# An antibody Fv against an EthD family reductase

The starting design is an antibody Fv that sits on a helical patch of an EthD family reductase from Actinomycetota. Whether an edit strengthens, weakens or maintains binding is judged by computation, and the structures are likewise computed, not measured.

Target: MDSFKAISCWSAPRPGEVEEFERHYWEVHVPLAAAIPGTVSLTLTRTDEGLEGAPPSYYRVAETVFESREALAAAMRTPQWAALRADAAVMHERFGVTLANGLGTPRPVELSAGG

Starting design: VH: EVQLVQSGAEVKKPGASVKVSCKASGYTFTSYVMYWVRQAPGQGLEWIGEILPQFDSKNFNEKFKSRATLTVDTSTSTAYLELSSLRSEDTAVYYCARDIFFDYWGQGTLVTVSS VL: DIQMTQSPSSLSASVGDRVTITCKASQNVKNFVAWFQQKPGKAPKGLIRSATTLESGVPSRFSGSGSGTDFTLTISSLQPEDFATYYCQQYDSSPLTFGQGTKVEIK

Folding the sequences together gives this model.
């Protein structure tokens, strides 16, 4: 009934390493993330700018939805999850990026018309 | 350094219960699955079950599901295996191990079941 | 349950020999296979993960190969400290299962 979302936020790679980071991200990291059992959806965003002229607070954001908190827990016990975690460590070591995570229940909001 | 330190050897009578502890140190206890495995004398390895502390998320070998209880105490970073209705064939060394890769093992706890 | 069948059950070899141990899974386990070494009175020690990846600190004379259902652990030049029992294990699906073990004896 209630879906459950994991939000993963990567800091920017070192100057001059963006192209190499993006290649690794799309060729190695993303396929591992896409293989996680029980994933309902996976959305990836690269933030190129911040609001109101501010620098962006993150560089790469992943949003992964599971059908429940229990489904996420079960996914975390799979070999696919272990492989993804290992690559996150590789990304940290290779590109100097840090990862921040948050877990929670997404709540859709009905949008207002006109105004 | 990662360490898993198990409780001492136990001698039990048939029908009794045993509770083996596994105290973890050197890593974030709640983030890694803890596995329980046993080895009867002169025999191979048998998986009992697993627990992911963050979610209290468990899975068991069906062979043990009715008699095995897996718990954690996150305040002491300690995992527990309790096995009830003991029989002589439960005589074995019981191991805890960290992560799906079994990258760190406890020293083992000999449980002897005899009349 | 996925059965992991090792061959041989035991072997005797000389220092310097090439040793090969095989493991067959009863169904496709992709590359989710590990190999362990266990010496008497000790907990098992990881050698190989993901069928072919050497664990940290493991001598390069150990190697793993295979995918799907057929897996091999090779010791290219057997050393005296390699006397032990070796186990394969699949971690593709529950229950996690181990091979029955291969005892390596050094002449």
């Amino acid at each position: 009934m209630d879906s459950f979302k994991a939000i993963s936020c990567w800091s920017a790679p070192r100057p001059g390493e963006v192209e190499e980071f993006e290649r690794h991200y799309w060729e190695v990291h993303v396929p591992l993330a896409a293989a996680i059992p029980g994933t309902v959806s996976l959305t990836l965003t690269r933030t190129d700018e911040g609001l109101e002229g501010a620098p962006p607070s993150y560089y790469r954001v992943a949003e992964t939805v599971f059908e429940s908190r229990e489904a996420l827990a079960a996914a975390m016990r799979t070999p696919q999850w272990a492989a993804l975690r290992a690559d996150a460590a590789v990304m940290h070591e290779r590109f100097g990026v840090t990862l921040a995570n948050g877990l929670g229940t997404p709540r859709p909001v009905e949008l207002s018309a006109g105004g | 350094e990662v360490q898993l330190v198990q409780s001492g050897a136990e001698v039990k009578k048939p029908g009794a219960s045993v509770k083996v502890s596994c105290k973890a140190s050197g890593y974030t206890f709640t983030s890694y699955v803890m596995y329980w495995v046993r080895q009867a004398p002169g025999q191979g390895l048998e998986w009992i079950g697993e627990i992911l502390p963050q979610f209290d998320s468990k899975n068991f070998n069906e062979k043990f599901k009715s008699r095995a209880t897996l718990t954690v105490d996150t305040s002491t970073s300690t995992a527990y295996l309790e096995l009830s209705s003991l029989r002589s064939e439960d005589t074995a060394v019981y191991y805890c191990a960290r992560d799906i890769f079994f990258d760190y093992w406890g020293q083992g706890t000999l449980v002897t079941v005899s009349s | 349950d996925i059965q992991m069948t090792q061959s041989p059950s035991s072997l005797s070899a000389s220092v310097g020999d090439r040793v090969t141990i095989t493991c067959k899974a009863s169904q496709n386990v992709k590359n989710f296979v590990a190999w362990f070494q266990q010496k008497p009175g000790k907990a098992p020690k990881g050698l190989i993960r993901s069928a072919t990846t050497l664990e940290s600190g493991v001598p390069s004379r150990f190697s793993g190969s295979g995918s799907g259902t057929d897996f091999t652990l090779t010791i290219s030049s057997l050393q005296p400290e390699d006397f032990a029992t070796y186990y394969c294990q699949q971690y593709d699906s529950s229950p996690l299962t181990f091979g029955q073990g291969t005892k390596v004896e050094i002449k």

Binder residues are marked HC (heavy chain) or LC (light chain) and numbered sequentially along each chain. Unmarked residues belong to the target.

HC Phe55 lies against Arg69, Ala73 and Met76, with HC Leu52 on Met76 and Arg77. HC Val33, HC Glu50 and HC Ser57 also surround Arg77. HC Ile100, LC Phe32 and LC Tyr91 gather around Pro79. HC Phe101 meets Ala82, while HC Tyr32 and HC Asp99 hold Arg85.

Each step is compared with the parent sequence, the best design up to that point.

## Around Arg77 and Pro79

Step 1. What's the likely effect of HC Val33Thr? The valine rests against Arg77.

Prediction: Likely a loss in binding. Threonine only grazes Met76 and Arg77, although the HC Ser31 backbone gains a hydrogen bond to Arg85. Looser packing may be the cost in this setting.

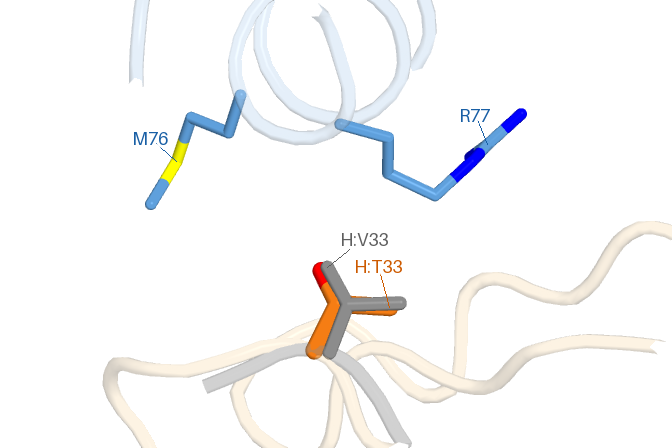
HC Val33Thr beside Met76 and Arg77, with the old side chain gray, the new one orange and target residues blue. The close-ups each come from a single predicted structure, whose polar contacts are dashed; only those that persist from model to model count as bonds in the text.

Step 2. Which way does LC Tyr91Arg shift affinity? The tyrosine lies against Pro79.

Prediction: Sharply downward. Arginine hardly reaches Pro79. A flexible, charged chain is probably a poor substitute for an aromatic face against proline's ring.

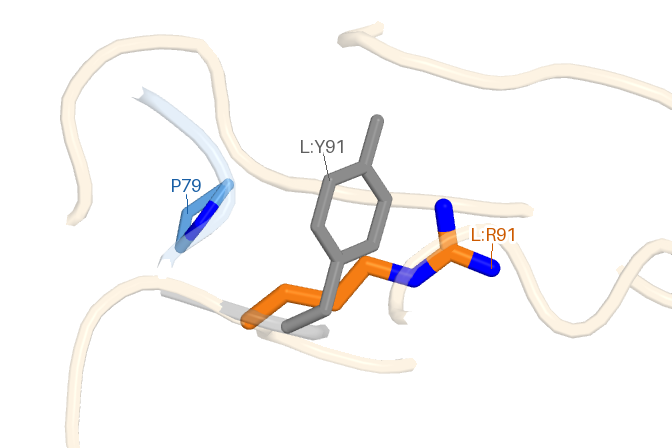
LC Tyr91Arg beside Pro79.

Step 3. What affinity change is expected for HC Tyr35Glu + HC Phe55Trp + HC Ile100Val + LC Tyr91Leu? In order, the old residues graze Arg77, cover Arg69, Ala73 and Met76, meet Thr78 and Pro79, and rest on Pro79.

Prediction: A large decrease. The model cannot place this variant reliably, and no single edit can be blamed.

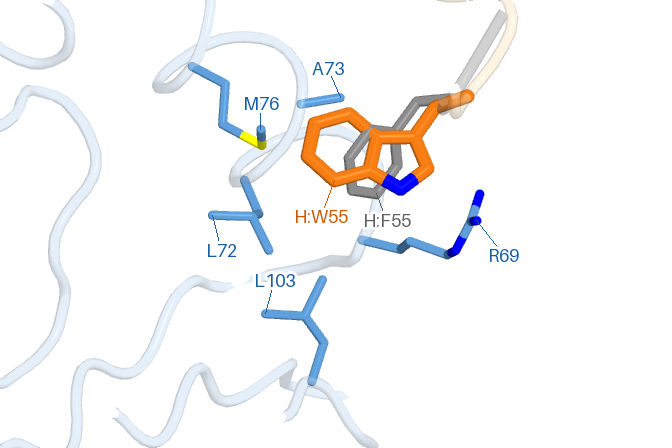
HC Phe55Trp laid onto the parent's pose, near Arg69, Leu72, Ala73 and Met76.

Step 4. Does HC Val33Trp + HC Asp99Gln + HC Ile100Met + LC Asp92Ser hurt binding? HC Val33 touches Arg77, HC Asp99 forms a salt bridge with Arg85, HC Ile100 meets Thr78 and Pro79, and LC Asp92 brushes Pro79.

Prediction: Yes, badly. Tryptophan hydrogen-bonds to the Met76 backbone and methionine reaches Ala82, but the Arg85 salt bridge goes, and HC Leu52 and HC Ser57 lose Arg77. The bulky ring may crowd that site.

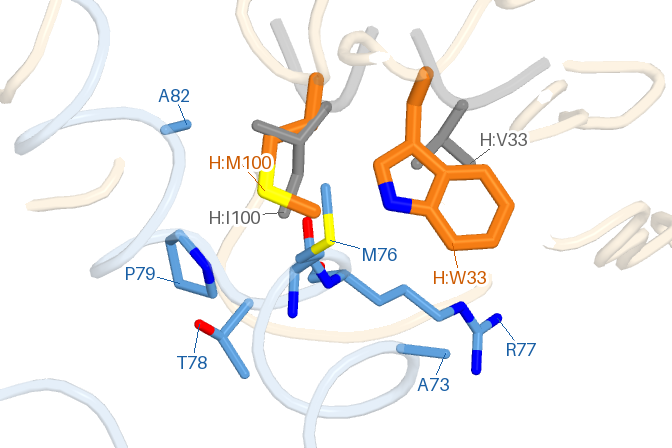
HC Ile100Met and HC Val33Trp near Met76, Arg77, Pro79 and Ala82.

Step 5. What's the likely effect of HC Tyr32Trp + HC Val33Thr + HC Ser57Ala + LC Phe32Trp? The old residues respectively touch Arg85, touch Arg77, hydrogen-bond to Arg77, and cover Pro79 and Gln80.

Prediction: Likely a gain, and all four edits enter the parent sequence. LC Trp32 extends to Ala83, HC Trp32 stays on Arg85, and HC Thr33 packs against Arg77 here. The HC Ser31 backbone bonds to Arg85, while the HC Asp99 salt bridge and HC Ser57 hydrogen bond disappear. Broader rings may outweigh those losses, though no edit is isolated.

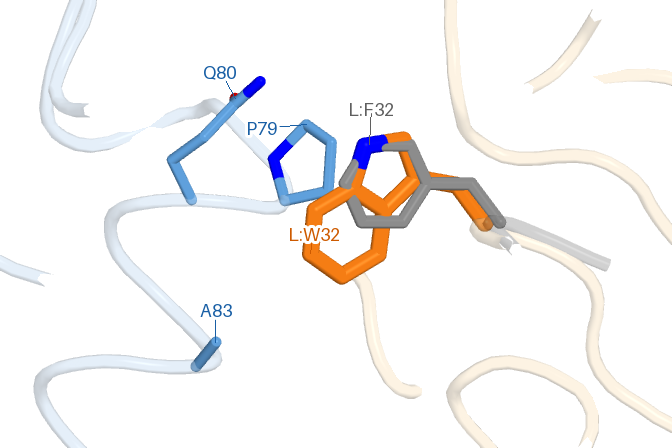
LC Phe32Trp with Pro79, Gln80 and Ala83.

## The Met76 helix and nearby loops

Step 6. Which way does HC Phe55Pro + HC Ile100Thr + HC Phe101Tyr + LC Asp92Ser shift affinity? HC Phe55 now covers Arg69, Leu72, Ala73 and Met76. The others respectively meet Thr78 and Pro79, touch Ala82, and brush Pro79.

Prediction: Steeply downward, with no dependable pose. Losing nonpolar surface at two sites is a plausible cause.

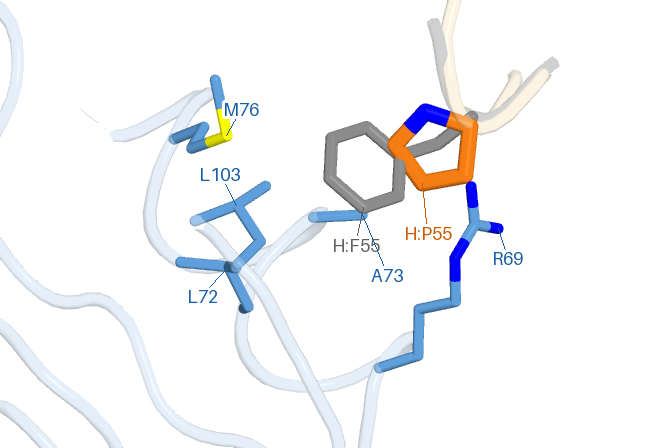
HC Phe55Pro laid onto the parent's pose, near Arg69, Leu72, Ala73 and Met76.

Step 7. What affinity change is expected for HC Leu52Phe + HC Phe55Ser + LC Arg49Glu + LC Asp92Ser? The HC pair share Met76, with the leucine also on Arg77. The LC pair graze Ala86 and Pro79, respectively.

Prediction: A large decrease, and the binder's placement becomes uncertain. Serine is probably too small to cover the Leu72 and Met76 patch, though other edits may contribute.

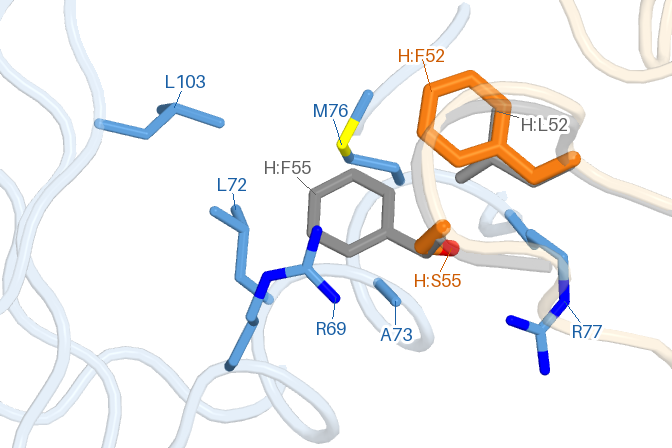
HC Phe55Ser and HC Leu52Phe laid onto the parent's pose, near Leu72, Met76 and Arg77.

Step 8. Does HC Trp32Tyr + HC Thr33Ile + HC Ala57Ser + HC Phe101Ile hurt binding? In order, the old residues rest on Arg85, touch Arg77, graze Ala73 and Arg77, and meet Ala82.

Prediction: Yes, it hurts. Serine regains its Arg77 hydrogen bond, but HC Ile101 makes no lasting contact, HC Leu52 slips from Arg77 to Ala73, and HC Ile100 loses Thr78. The restored bond apparently cannot offset the altered packing.

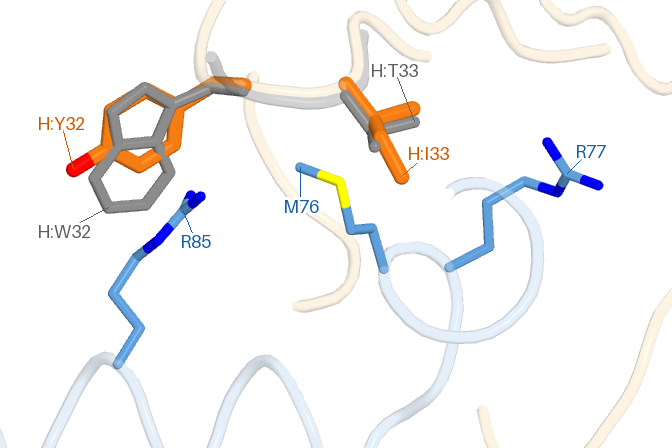
HC Thr33Ile and HC Trp32Tyr with Met76, Arg77 and Arg85.

Step 9. What's the likely effect of HC Phe55Tyr? The phenylalanine spans Arg69, Leu72, Ala73 and Met76.

Prediction: Likely a severe loss. One added hydroxyl leaves the model without a convincing complex. This suggests a snug, largely nonpolar site with little room for a polar tip.

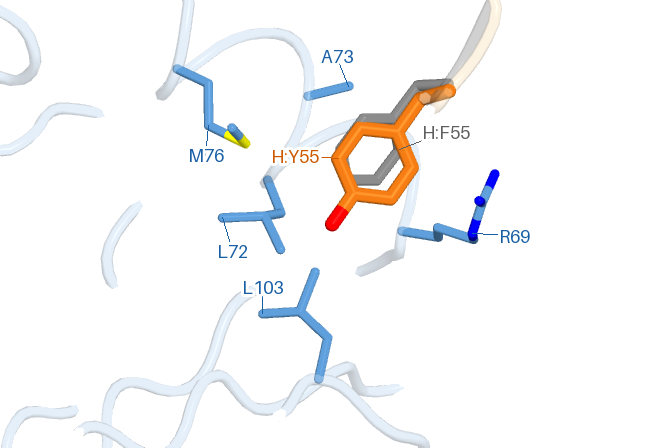
HC Phe55Tyr laid onto the parent's pose, near Leu72, Met76 and Leu103.

## The rim and the central loops

Step 10. Which way does HC Thr28Asp shift affinity? The threonine has no persistent target contact.

Prediction: Upward, and the edit joins the parent sequence. Aspartate makes no steady contact either, so contacts do not explain the gain. Longer-range attraction to the patch's arginines is one possibility.

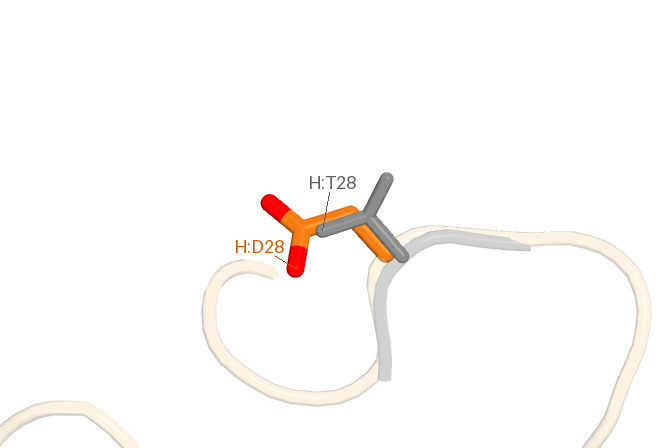
HC Thr28Asp, with no target residue close enough to draw.

Step 11. What affinity change is expected for HC Trp32Gln + HC Glu50Thr + HC Leu52Arg + HC Phe101Ile? HC Trp32 rests on Arg85 and HC Glu50 forms a salt bridge with Arg77. HC Leu52 covers Ala73, Met76 and Arg77, and HC Phe101 meets Ala82 and Ala83.

Prediction: A large decrease, without a trustworthy pose. Removing an acid and adding a positive charge beside Arg77 may turn attraction into repulsion.

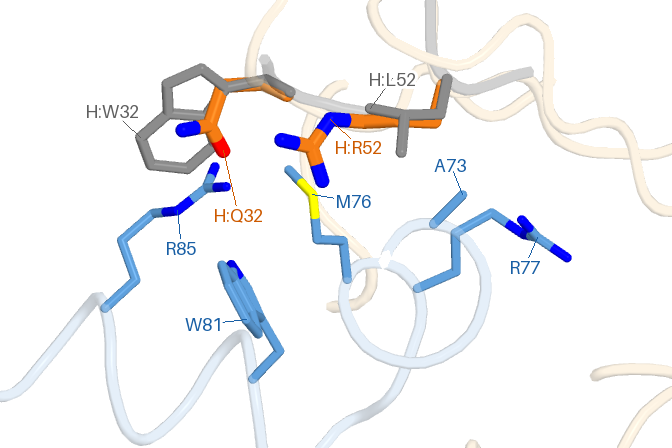
HC Leu52Arg and HC Trp32Gln laid onto the parent's pose, near Met76, Arg77 and Arg85.

Step 12. Does HC Tyr35Trp + HC Phe101Lys + LC Tyr91Leu hurt binding? The old residues respectively graze Arg77, meet Ala82 and Ala83, and rest on Pro79.

Prediction: Yes, greatly. No reliable complex emerges. Losing the ring against Pro79 could contribute, as could placing lysine near Arg85.

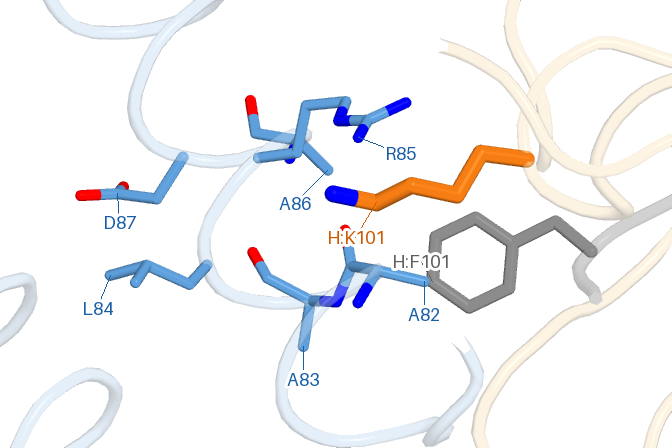
HC Phe101Lys laid onto the parent's pose, near Ala82, Ala83, Arg85 and Ala86.

Step 13. What's the likely effect of HC Ala57Arg + HC Phe101Tyr + LC Tyr91Leu + LC Asp92Asn? HC Ala57 brushes Ala73 and Arg77, HC Phe101 meets Ala82 and Ala83, LC Tyr91 rests on Pro79, and LC Asp92 has no steady contact.

Prediction: Likely a heavy loss, with the pose unresolved. Possible causes include a positive charge near Arg77 and, again, the missing ring on Pro79.

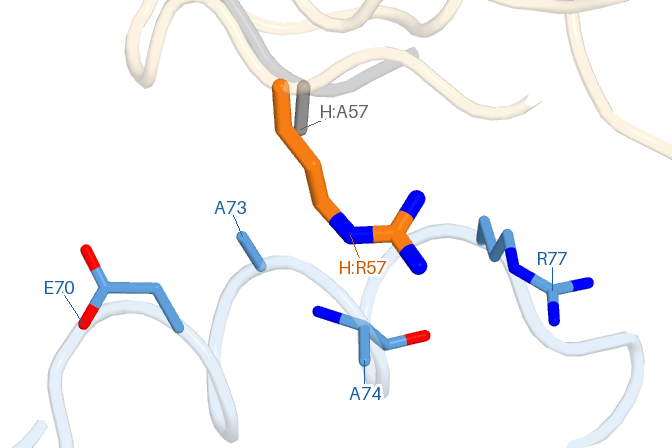
HC Ala57Arg near Glu70, Ala73, Ala74 and Arg77.

Step 14. Which way does HC Ile100Leu shift affinity? The isoleucine sits against Thr78 and Pro79.

Prediction: Downward. Leucine keeps both contacts and adds Ala82, and the HC Gln54 backbone bonds to Arg69. These contacts do not account for the drop. Isoleucine's shape may simply suit the loop better.

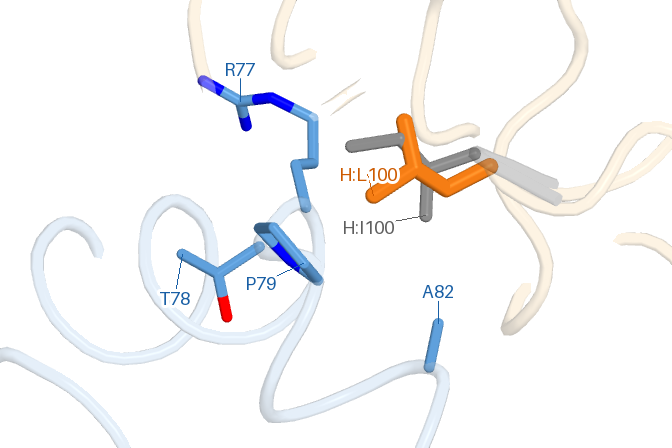
HC Ile100Leu with Arg77, Thr78, Pro79 and Ala82.

Step 15. What affinity change is expected for HC Phe101Thr + LC Lys30Glu + LC Ser93Asp? The phenylalanine meets Ala82 and Ala83, while neither LC residue has a steady contact.

Prediction: An increase, and all three edits enter the parent sequence. Threonine only skims Ala82 and the acids make no lasting contact, so direct contacts offer no explanation. Added negative charge may suit this arginine-rich patch, but the edits' shares cannot be separated.

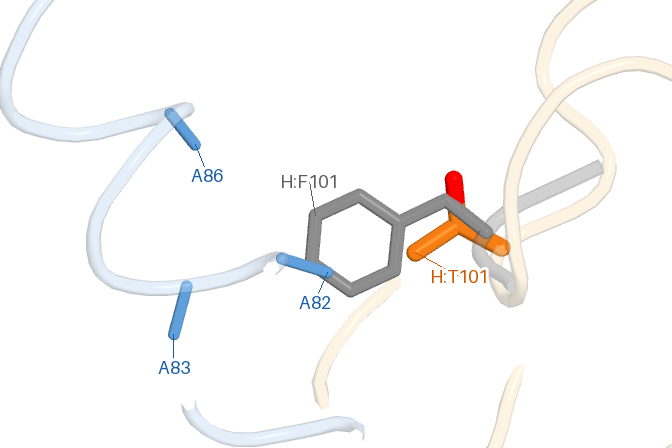
HC Phe101Thr near Ala82, Ala83 and Ala86.

## The aromatic contacts

Step 16. Does HC Tyr35Glu + HC Ile100Tyr + LC Trp32Ile hurt binding? The old residues respectively graze Arg77, meet Thr78 and Pro79, and cover Pro79, Gln80 and Ala83.

Prediction: Yes, severely. The model finds no settled placement. Enlarging one partner of Pro79 while shrinking another probably spoils the fit.

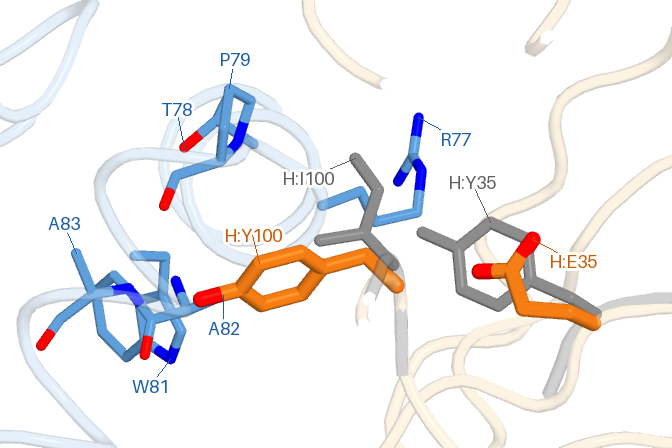
HC Ile100Tyr and HC Tyr35Glu laid onto the parent's pose, near Arg77, Thr78 and Pro79.

Step 17. What's the likely effect of HC Ser31Tyr? The serine hydrogen-bonds to Arg85 through its backbone.

Prediction: Likely a loss. The backbone bond survives, the ring adds no contact, and HC Leu52 loses Ala73. The extra bulk may nudge the binder out of position.

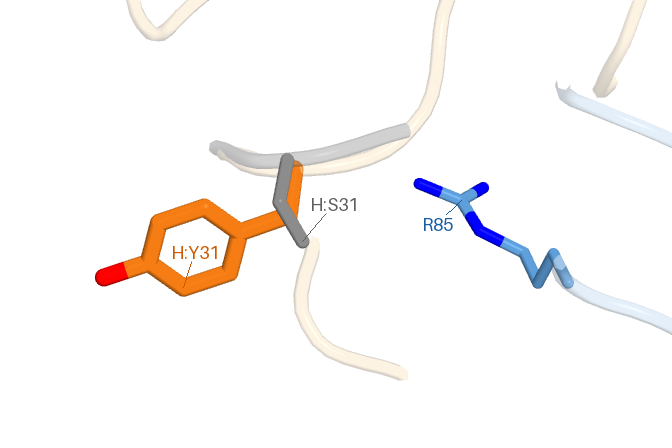
HC Ser31Tyr beside Arg85.

Step 18. Which way does HC Trp32His + HC Glu50Tyr + HC Phe55Asn + LC Trp32Ile shift affinity? In order, the old residues rest on Arg85, pair with Arg77, cover the Met76 patch, and span Pro79, Gln80 and Ala83.

Prediction: Far downward, with no credible pose. Replacing three large aromatics and the salt-bridging acid together likely removes too much support.

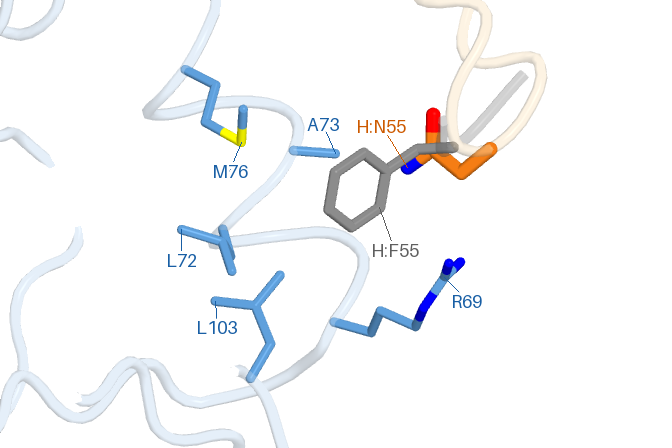
HC Phe55Asn laid onto the parent's pose, near Arg69, Leu72, Ala73 and Met76.

## What this target wants

The best design comes from step 15. It has a confidently modelled interface and is predicted to bind far better than the start. It carries HC Thr28Asp + HC Tyr32Trp + HC Val33Thr + HC Ser57Ala + HC Phe101Thr + LC Lys30Glu + LC Phe32Trp + LC Ser93Asp.

Final design: VH: EVQLVQSGAEVKKPGASVKVSCKASGYDFTSWTMYWVRQAPGQGLEWIGEILPQFDAKNFNEKFKSRATLTVDTSTSTAYLELSSLRSEDTAVYYCARDITFDYWGQGTLVTVSS VL: DIQMTQSPSSLSASVGDRVTITCKASQNVENWVAWFQQKPGKAPKGLIRSATTLESGVPSRFSGSGSGTDFTLTISSLQPEDFATYYCQQYDDSPLTFGQGTKVEIK

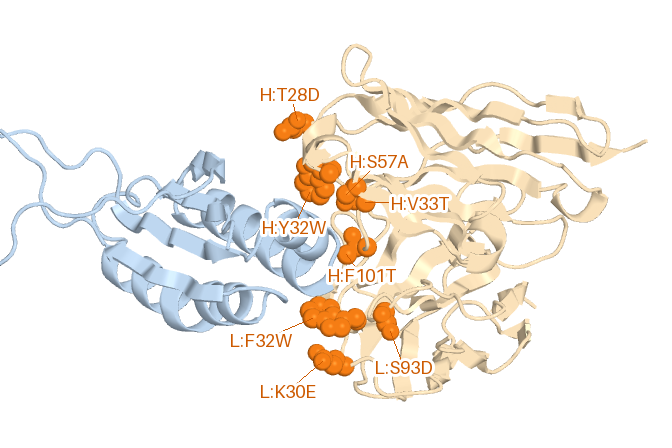
The whole final complex, target pale blue and binder pale orange, with side chains that differ from the start as orange spheres.

The predictions favor phenylalanine at HC 55 against Arg69, Leu72, Ala73 and Met76, with HC Leu52 alongside. Around Pro79 they favor isoleucine at HC 100 and tyrosine at LC 91. Single edits support HC Phe55, HC Ile100 and LC Tyr91 directly.

Evidence from combined edits favors tryptophan at LC 32 over Pro79, Gln80 and Ala83, and at HC 32 against Arg85. It also favors keeping HC Glu50 paired with Arg77, beside a compact residue at HC 33. Serine suffices at HC 31, whose backbone holds Arg85, and HC 101 needs no ring. Acids at the rim appear helpful, most clearly at HC 28.

The predictions argue against positive charge or extra bulk beside Arg77, removing the rings around Pro79, and even modest substitutions at HC 55 or HC 100.